# Minibinder mutations against a pyridoxamine 5'-phosphate oxidase family protein

The target is a pyridoxamine 5'-phosphate oxidase family protein from an Acidimicrobiales bacterium.

Target sequence: MGPWHWPADPGHRRKGGSIMSDTADGLITEDMADLLAGTGLAYVASVNPDGTPNLSPKSSVRACDGENLVFANVASPRTIRNIAINSAVEINVFDPARRRGFRFRGTAELVHDPELVDLVAAELGPEYPIDGVVKIRVEAATPVWSPVYSSEDIGGGPTAGG

Starting binder sequence: SSLSPEELAEDEANRKELALLSIEELEEKLASSKFIRAKVESLIEEPKNSEQGSAYYNGLHERRNRYIASIEEALAKKRQ

This is the structural model for those sequences.
């Protein structure tokens, strides 16, 4: 099913982050996965039925393998409605301390795969009841960094727009 | 102790989906499911979890045990 697989042999053990190696075949690198987990908040853009943007912060966006991101469906009726009509999404995560982040573009669907549901439920704990998991197949991933807004790097401020 | 109608329906849907998978796919799911069960077991044992938190993780553990049993049943059928 997924582009990643765990070892099938009884003698192999799954390493924590080893599924997401630095040289993984998918677009999601270990660095990206670590930044998603460590930053704690990402923003998910979806398309409303009238074509206007919807932007929703999500604290549970994680890489589940080298090709897919997941996040819990915790009372997200607008996002769920939107992806059912138009599966296009974009996700932005930015770490202000390191002045860098990533932008992920992909295709989303709500799934109730017991493995993904239980994994996300275990990660979130009882405070956040979930109704399924949004799984995003990542089609593009690009770095985002803020060289323009660093007092040390650019002499005190953003470039004037004029 | 006894399964609710929702839990029974969930188990039946899982069995139908698992029946469509190959032996190799089922073996992969079994391994990942056992990994998830071990993670849930460690969370049950964490001293910082509240009594409500322990009940939550016990529920996940029971659900995961039923899923693992369904995978093992599907494997047994395909290996006949």
């Amino acid at each position: 099913m997924g582009p990643w697989h765990w070892p099938a042999d009884p003698g192999h053990r799954r390493k924590g982050g080893s599924i997401m190696s630095d040289t993984a075949d998918g677009l999601i690198t270990e660095d990206m996965a670590d930044l998603l987990a460590g930053t704690g908040l990402a923003y998910v853009a979806s398309v409303n039925p009238d074509g206007t943007p919807n932007l929703s912060p999500k604290s549970s966006v994680r890489a589940c393998d080298g090709e897919n991101l997941v996040f819990a469906n915790v009372a997200s009726p607008r996002t769920i409605r939107n992806i059912a009509i138009n599966s296009a999404v974009e996700i932005n995560v930015f770490d202000p301390a390191r002045r860098r982040g990533f932008r992920f573009r992909g295709t989303a669907e709500l799934v109730h795969d017991p493995e993904l549901v239980d994994l996300v439920a275990a990660e979130l704990g009882p405070e956040y009841p979930i109704d399924g998991v949004v799984k995003i197949r990542v089609e593009a991933a690009t770095p985002v960094w803020s060289p323009v807004y660093s007092s040390e790097d650019i002499g005190g401020g953003p470039t004037a727009g004029g | 102790s006894s399964l609710s109608p929702e839990e029974l329906a969930e188990d039946e849907a899982n069995r139908k989906e698992l029946a469509l998978l190959s032996i190799e796919e089922l073996e992969e799911k079994l391994a990942s499911s056992k990994f998830i069960r071990a993670k849930v077991e460690s969370l049950i044992e964490e001293p910082k979890n509240s009594e409500q938190g322990s009940a939550y993780y016990n529920g996940l553990h029971e659900r995961r045990n039923r899923y693992i049993a369904s995978i093992e049943e599907a494997l047994a059928k395909k290996r006949q």

All structures and effects described here come from computation, and none from experiment.

## Step 1: S32I and Y56F

What happens when the binder takes S32I in helix 2 and Y56F in helix 3?

Prediction: The effect is positive, and this design becomes the current lead. I32 trades serine's hydrogen bond to target E115 for packing against E115 and W6. F56 loses tyrosine's hydrogen bonding to the target backbone but still rests on A121, G125 and P126, suggesting that the ring matters more than the hydroxyl. As the pose shifts, binder K39 reaches target L119 and binder Y57 hydrogen-bonds to the backbone of target A122. Neither mutation can be credited alone.

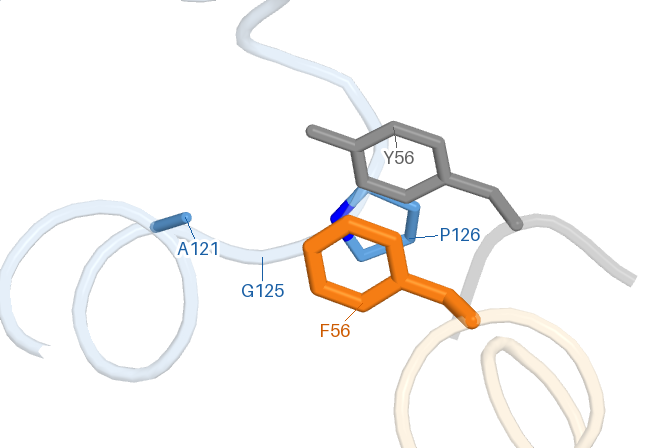
Y56F is shown with the old side chain in gray, the new one in orange, and target A121, G125 and P126 in blue. Dashes in these pictures mark polar contacts in a single prediction; the text follows the consensus of the predictions, so the two can differ.

## Step 2: S42G

How does the current lead respond to S42G in helix 2?

Prediction: The effect is neutral, so S42 stays. Serine only grazes target R13, and glycine makes no lasting contact, so there is apparently little to lose.

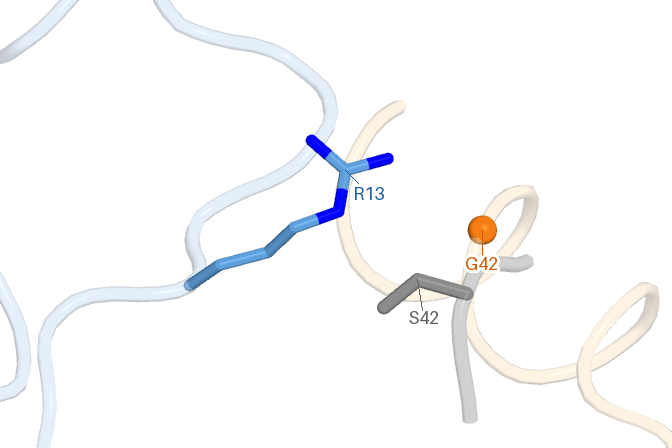
S42G is shown near target R13.

## Step 3: I36L and F56V

What follows from I36L in helix 2 together with F56V in helix 3?

Prediction: A strongly negative effect rules out the pair. In the current lead, I36 lies against target E115 and F56 covers target A121, G125 and P126. The variant cannot be placed reliably. Valine may be too short to replace the ring, though the reshaped side chain at 36 could also contribute.

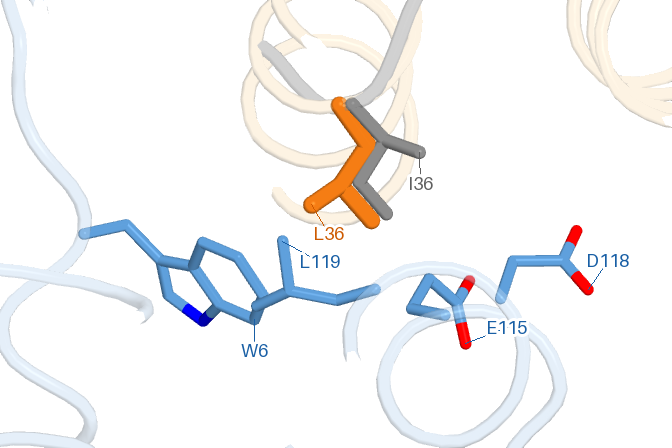
I36L is overlaid on the earlier pose, with target W6, E115, D118 and L119.

## Step 4: F35W, A38T and Y67V

What do F35W and A38T in helix 2 do alongside Y67V in helix 3?

Prediction: Their combined effect is neutral, and none is kept. In a shifted pose, W35 meets target L119, whereas F35 meets W6, P7 and M20. Binder position 38 loses a glancing contact with target P10, and V67, like tyrosine, only brushes target E115. Binder L60 gains packing on target D118, while binder R64 exchanges a hydrogen bond to the target's P114 backbone for a salt bridge with E115. Gains and losses may cancel.

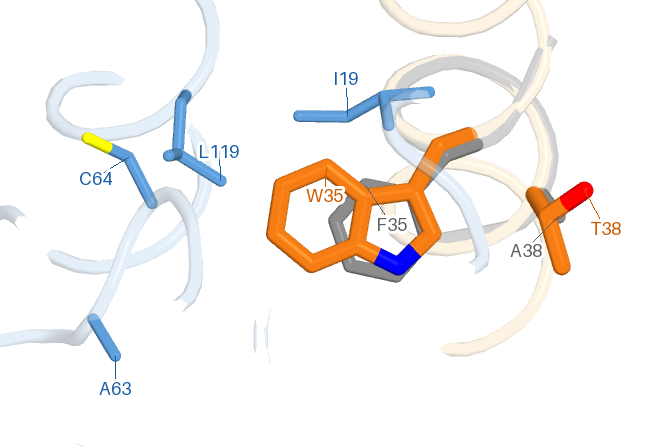
F35W and A38T are shown with the old binder overlaid on the new pose, near target I19, A63, C64 and L119.

## Step 5: Y57D

What is the effect of Y57D in helix 3?

Prediction: It is strongly negative, and Y57 stays. Tyrosine both packs against target A122 and hydrogen-bonds to its backbone, while the aspartate variant has no dependable pose. A short, charged side chain probably cannot reach as far and is a poor partner for alanine's methyl group.

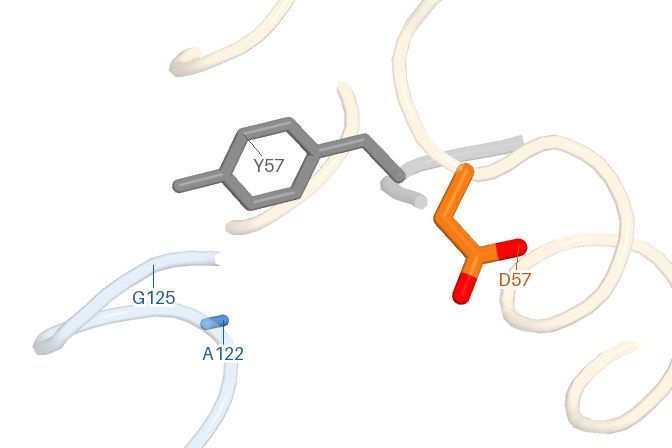
Y57D is overlaid on the earlier pose, with target A122 and G125.

## Step 6: K39R and E46W

How does the binder fare with K39R in helix 2 and E46W in the following loop?

Prediction: The effect is negative, so both are dropped. K39 lies along target L119 and forms a salt bridge with E123, while binder E46 has no stable contact. The variant's placement is uncertain. Arginine keeps the charge but may fit less well, or tryptophan may disturb the loop.

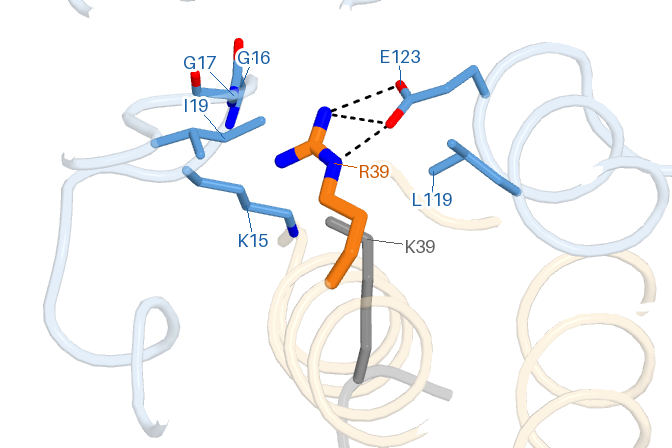
K39R is shown with target K15, G16, G17, I19, L119 and E123.

## Step 7: S33R

What does S33R in helix 2 do?

Prediction: This mutation has a strongly negative effect and is discarded. S33 only skims target E115. Arginine might seem a natural partner for that glutamate, yet no trustworthy pose emerges. The contacts do not explain the loss, but a nearby opposite charge is evidently no guarantee.

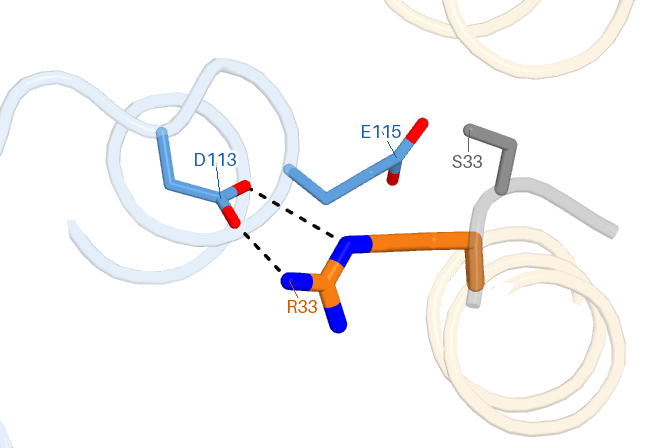
S33R is shown beside target D113 and E115.

## Step 8: I36P, Q52A and R64N

What comes of combining I36P in helix 2 with Q52A and R64N in helix 3?

Prediction: The combination is strongly negative in effect and is set aside. In the current lead, I36 touches target E115, Q52 has no regular partner, and R64 bonds to the target's P114 backbone and pairs with D118. The variant has no clear pose. Proline tends to break helices and is a plausible culprit, but it is not tested alone.

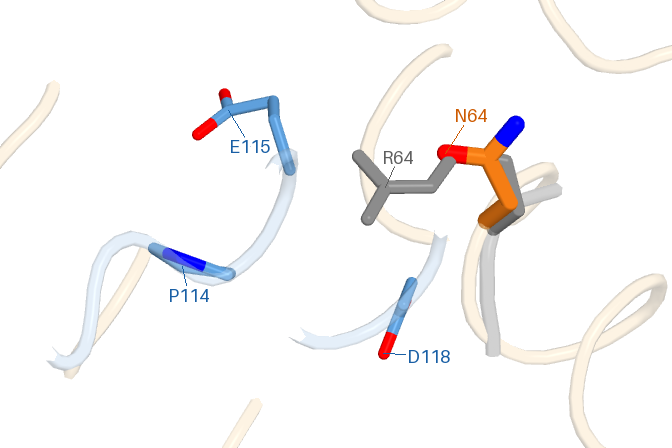
R64N is overlaid on the earlier pose, with target P114, E115 and D118.

## Step 9: E46Q, Y57L and L60D

How does E46Q in the loop work out with Y57L and L60D in helix 3?

Prediction: The effect is strongly negative, and the current lead stands. Binder E46 has no steady partner, but Y57 and L60 both pack against target A122. Leucine cannot make tyrosine's hydrogen bond, and aspartate at 60 would put a negative charge on a nonpolar patch near target D118. Either could explain why the variant lacks a reliable pose.

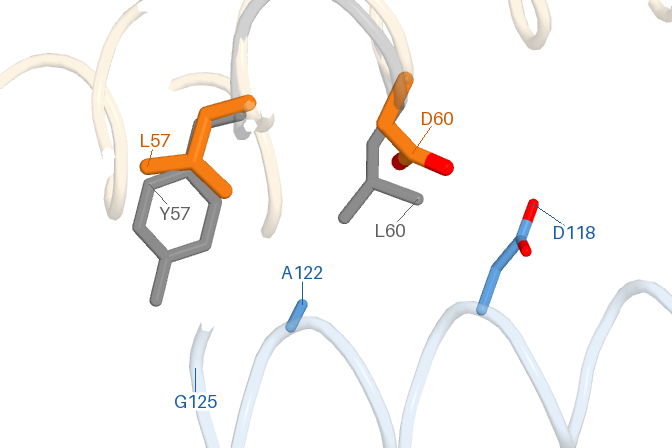
L60D and Y57L are overlaid on the earlier pose, with target D118, A122 and G125.

## Step 10: L43M and F56S

What results from L43M in helix 2 plus F56S in helix 3?

Prediction: A negative effect means neither is retained. L43 contacts target A122 and F56 spans target A121, G125 and P126, whereas the variant's position is unresolved. As in step 3, losing the ring is a likely cause, although a second mutation again clouds the comparison.

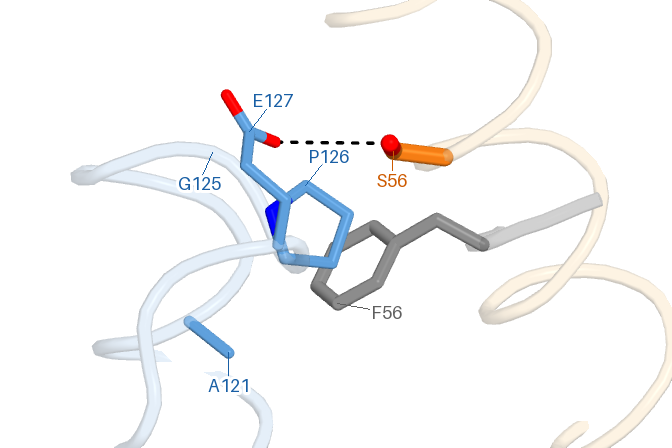
F56S is shown with target A121, G125, P126 and E127.

## Step 11: F35W and R63E

What happens with F35W in helix 2 and R63E in helix 3?

Prediction: Together they have a strongly negative effect and are not adopted. F35 sits against target W6, P7 and M20, and R63 forms a salt bridge with target D118. The variant cannot be positioned with confidence. Since W35 is tolerated in step 4, suspicion falls on E63, which would turn attraction to D118 into repulsion.

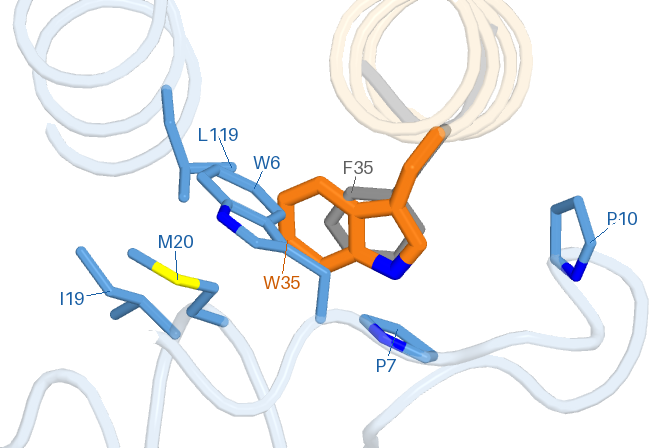
F35W is overlaid on the earlier pose, with target W6, P7, P10, I19, M20 and L119.

## Step 12: Y67R

How does Y67R in helix 3 change things?

Prediction: The effect is strongly positive, making this the current lead. Where tyrosine only brushes target E115, arginine forms a salt bridge with it and packs against P114. Elsewhere, binder K29 pairs with target D113, while binder S33 and R64 gain a hydrogen bond and a salt bridge, respectively, to target E115. A long, positive side chain appears to help the binder settle onto this acidic patch.

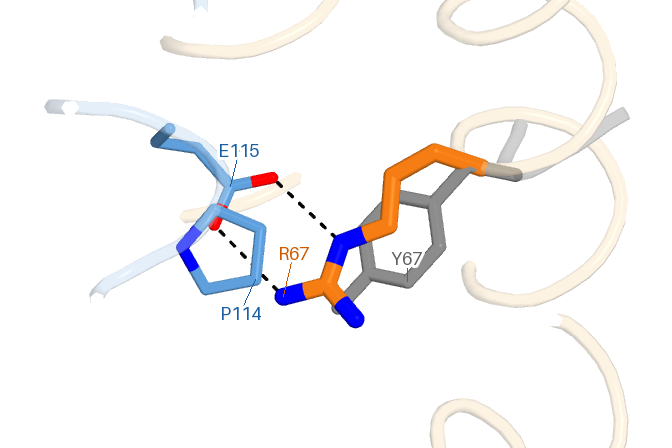
Y67R is shown with target P114 and E115.

## Step 13: I36V and N65L

What do I36V in helix 2 and N65L in helix 3 bring?

Prediction: Their effect is positive, and both enter the current lead. The pose shifts, with V36 resting on target D118 and L119 instead of isoleucine's E115 and L119. Binder K29 and R67 gain packing on target E115, while binder I32 and F35 leave target W6, and binder K39 leaves target L119. Binder position 65 has no steady contact before or after. The smaller valine may let the helix seat better, or leucine may stabilize helix 3.

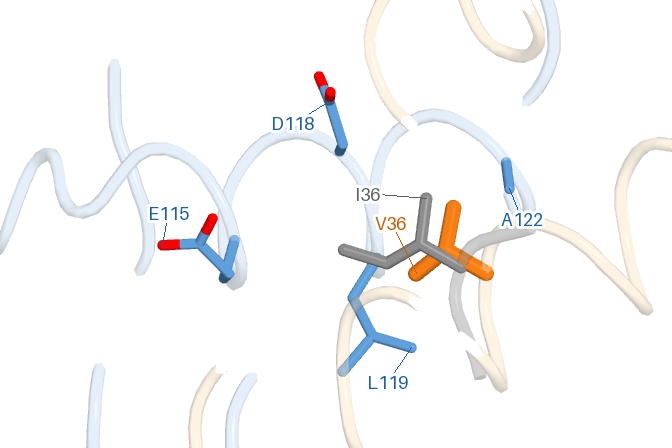
I36V is shown with the old binder overlaid on the new pose, near target E115, D118, L119 and A122.

## Step 14: E28Q, R64V and R67Y

What is the result of E28Q in helix 2 with R64V and R67Y in helix 3?

Prediction: The effect is positive, and the current lead takes all three. Q28 has no steady contact but removes a negative charge near target D65. V64 gives up arginine's salt bridges to target E115 and D118 while still packing on D118. Y67 also loses a salt bridge, but now packs on target P114 and E115 and hydrogen-bonds to E115. In the shifted pose, binder I32 reaches target C64 and binder L60 reaches target A121. Less repulsion and better packing may outweigh the lost charge pairs, though no mutation is isolated.

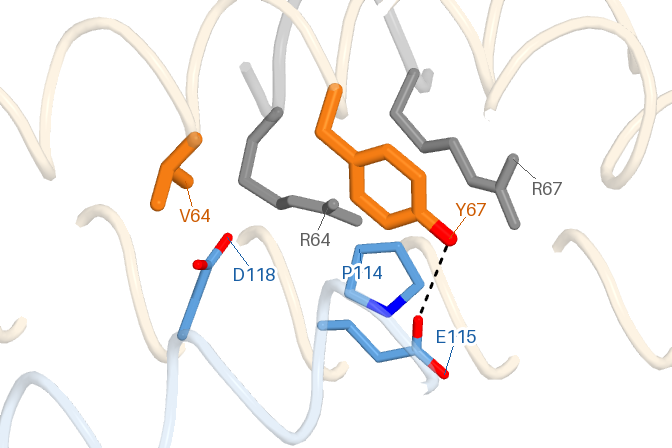
R67Y and R64V are shown with target P114, E115 and D118.

## Step 15: S33L and L43M

How does the current lead respond to S33L and L43M, both in helix 2?

Prediction: The effect is neutral, so neither is kept. L33 packs against target E115, which serine only grazes, but binder Y67 loses its hydrogen bond to that residue. M43 gives up leucine's faint contact with target A122. These changes may offset one another.

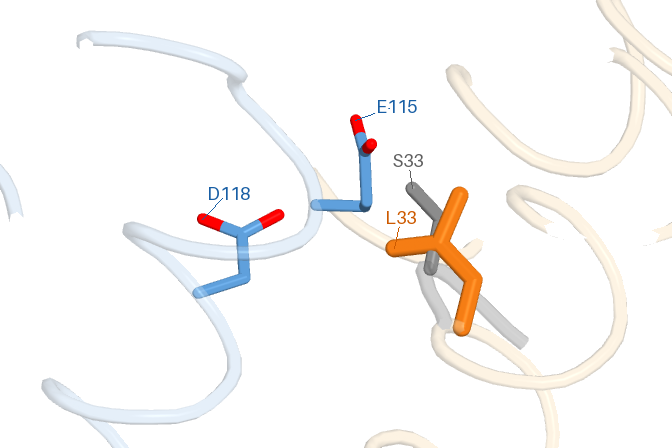
S33L is shown with target E115 and D118.

## The final design

The best design comes from step 14 and carries E28Q, S32I, I36V, Y56F, R64V and N65L, with position 67 back to tyrosine. Its predicted improvement over the start is large, and its interface is modelled with confidence.

Final binder sequence: SSLSPEELAEDEANRKELALLSIEELEQKLAISKFVRAKVESLIEEPKNSEQGSAFYNGLHERVLRYIASIEEALAKKRQ

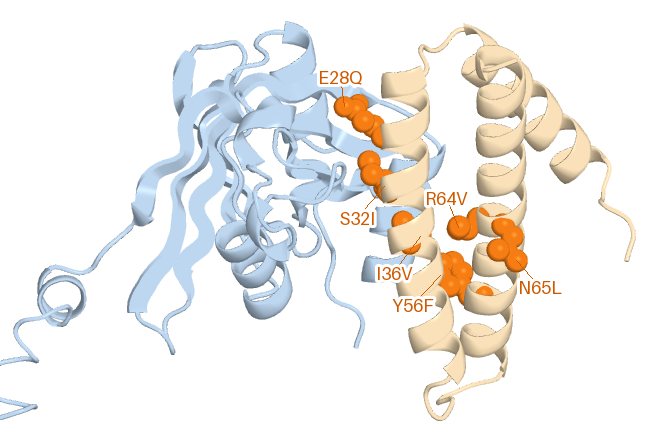
The final complex shows the target in pale blue and the binder in pale orange, with side chains that differ from the start as orange spheres.

## What this target wants

The predictions favor binder helices 2 and 3 lying against the target's helix from P114 to E123. Aromatic F56 covers target A121, G125 and P126, and Y57 adds packing and a backbone hydrogen bond at target A122. Nonpolar I32, F35, V36, L60 and V64 supply further packing, mostly along that helix.

Positive side chains are favored at particular sites: binder K29 by target D113 and E115, K39 by E123, and R63 by D118. Binder position 67 suits a large side chain that reaches target P114 and bonds to E115, either arginine or tyrosine depending on the surrounding design. Position 28 is uncharged in the best design.

The clearest things to avoid, according to the predictions, are aspartate at binder position 57 and arginine at 33. Mutations tested only in combination also argue against small residues at 56, acidic residues at 60 or 63, and proline at 36.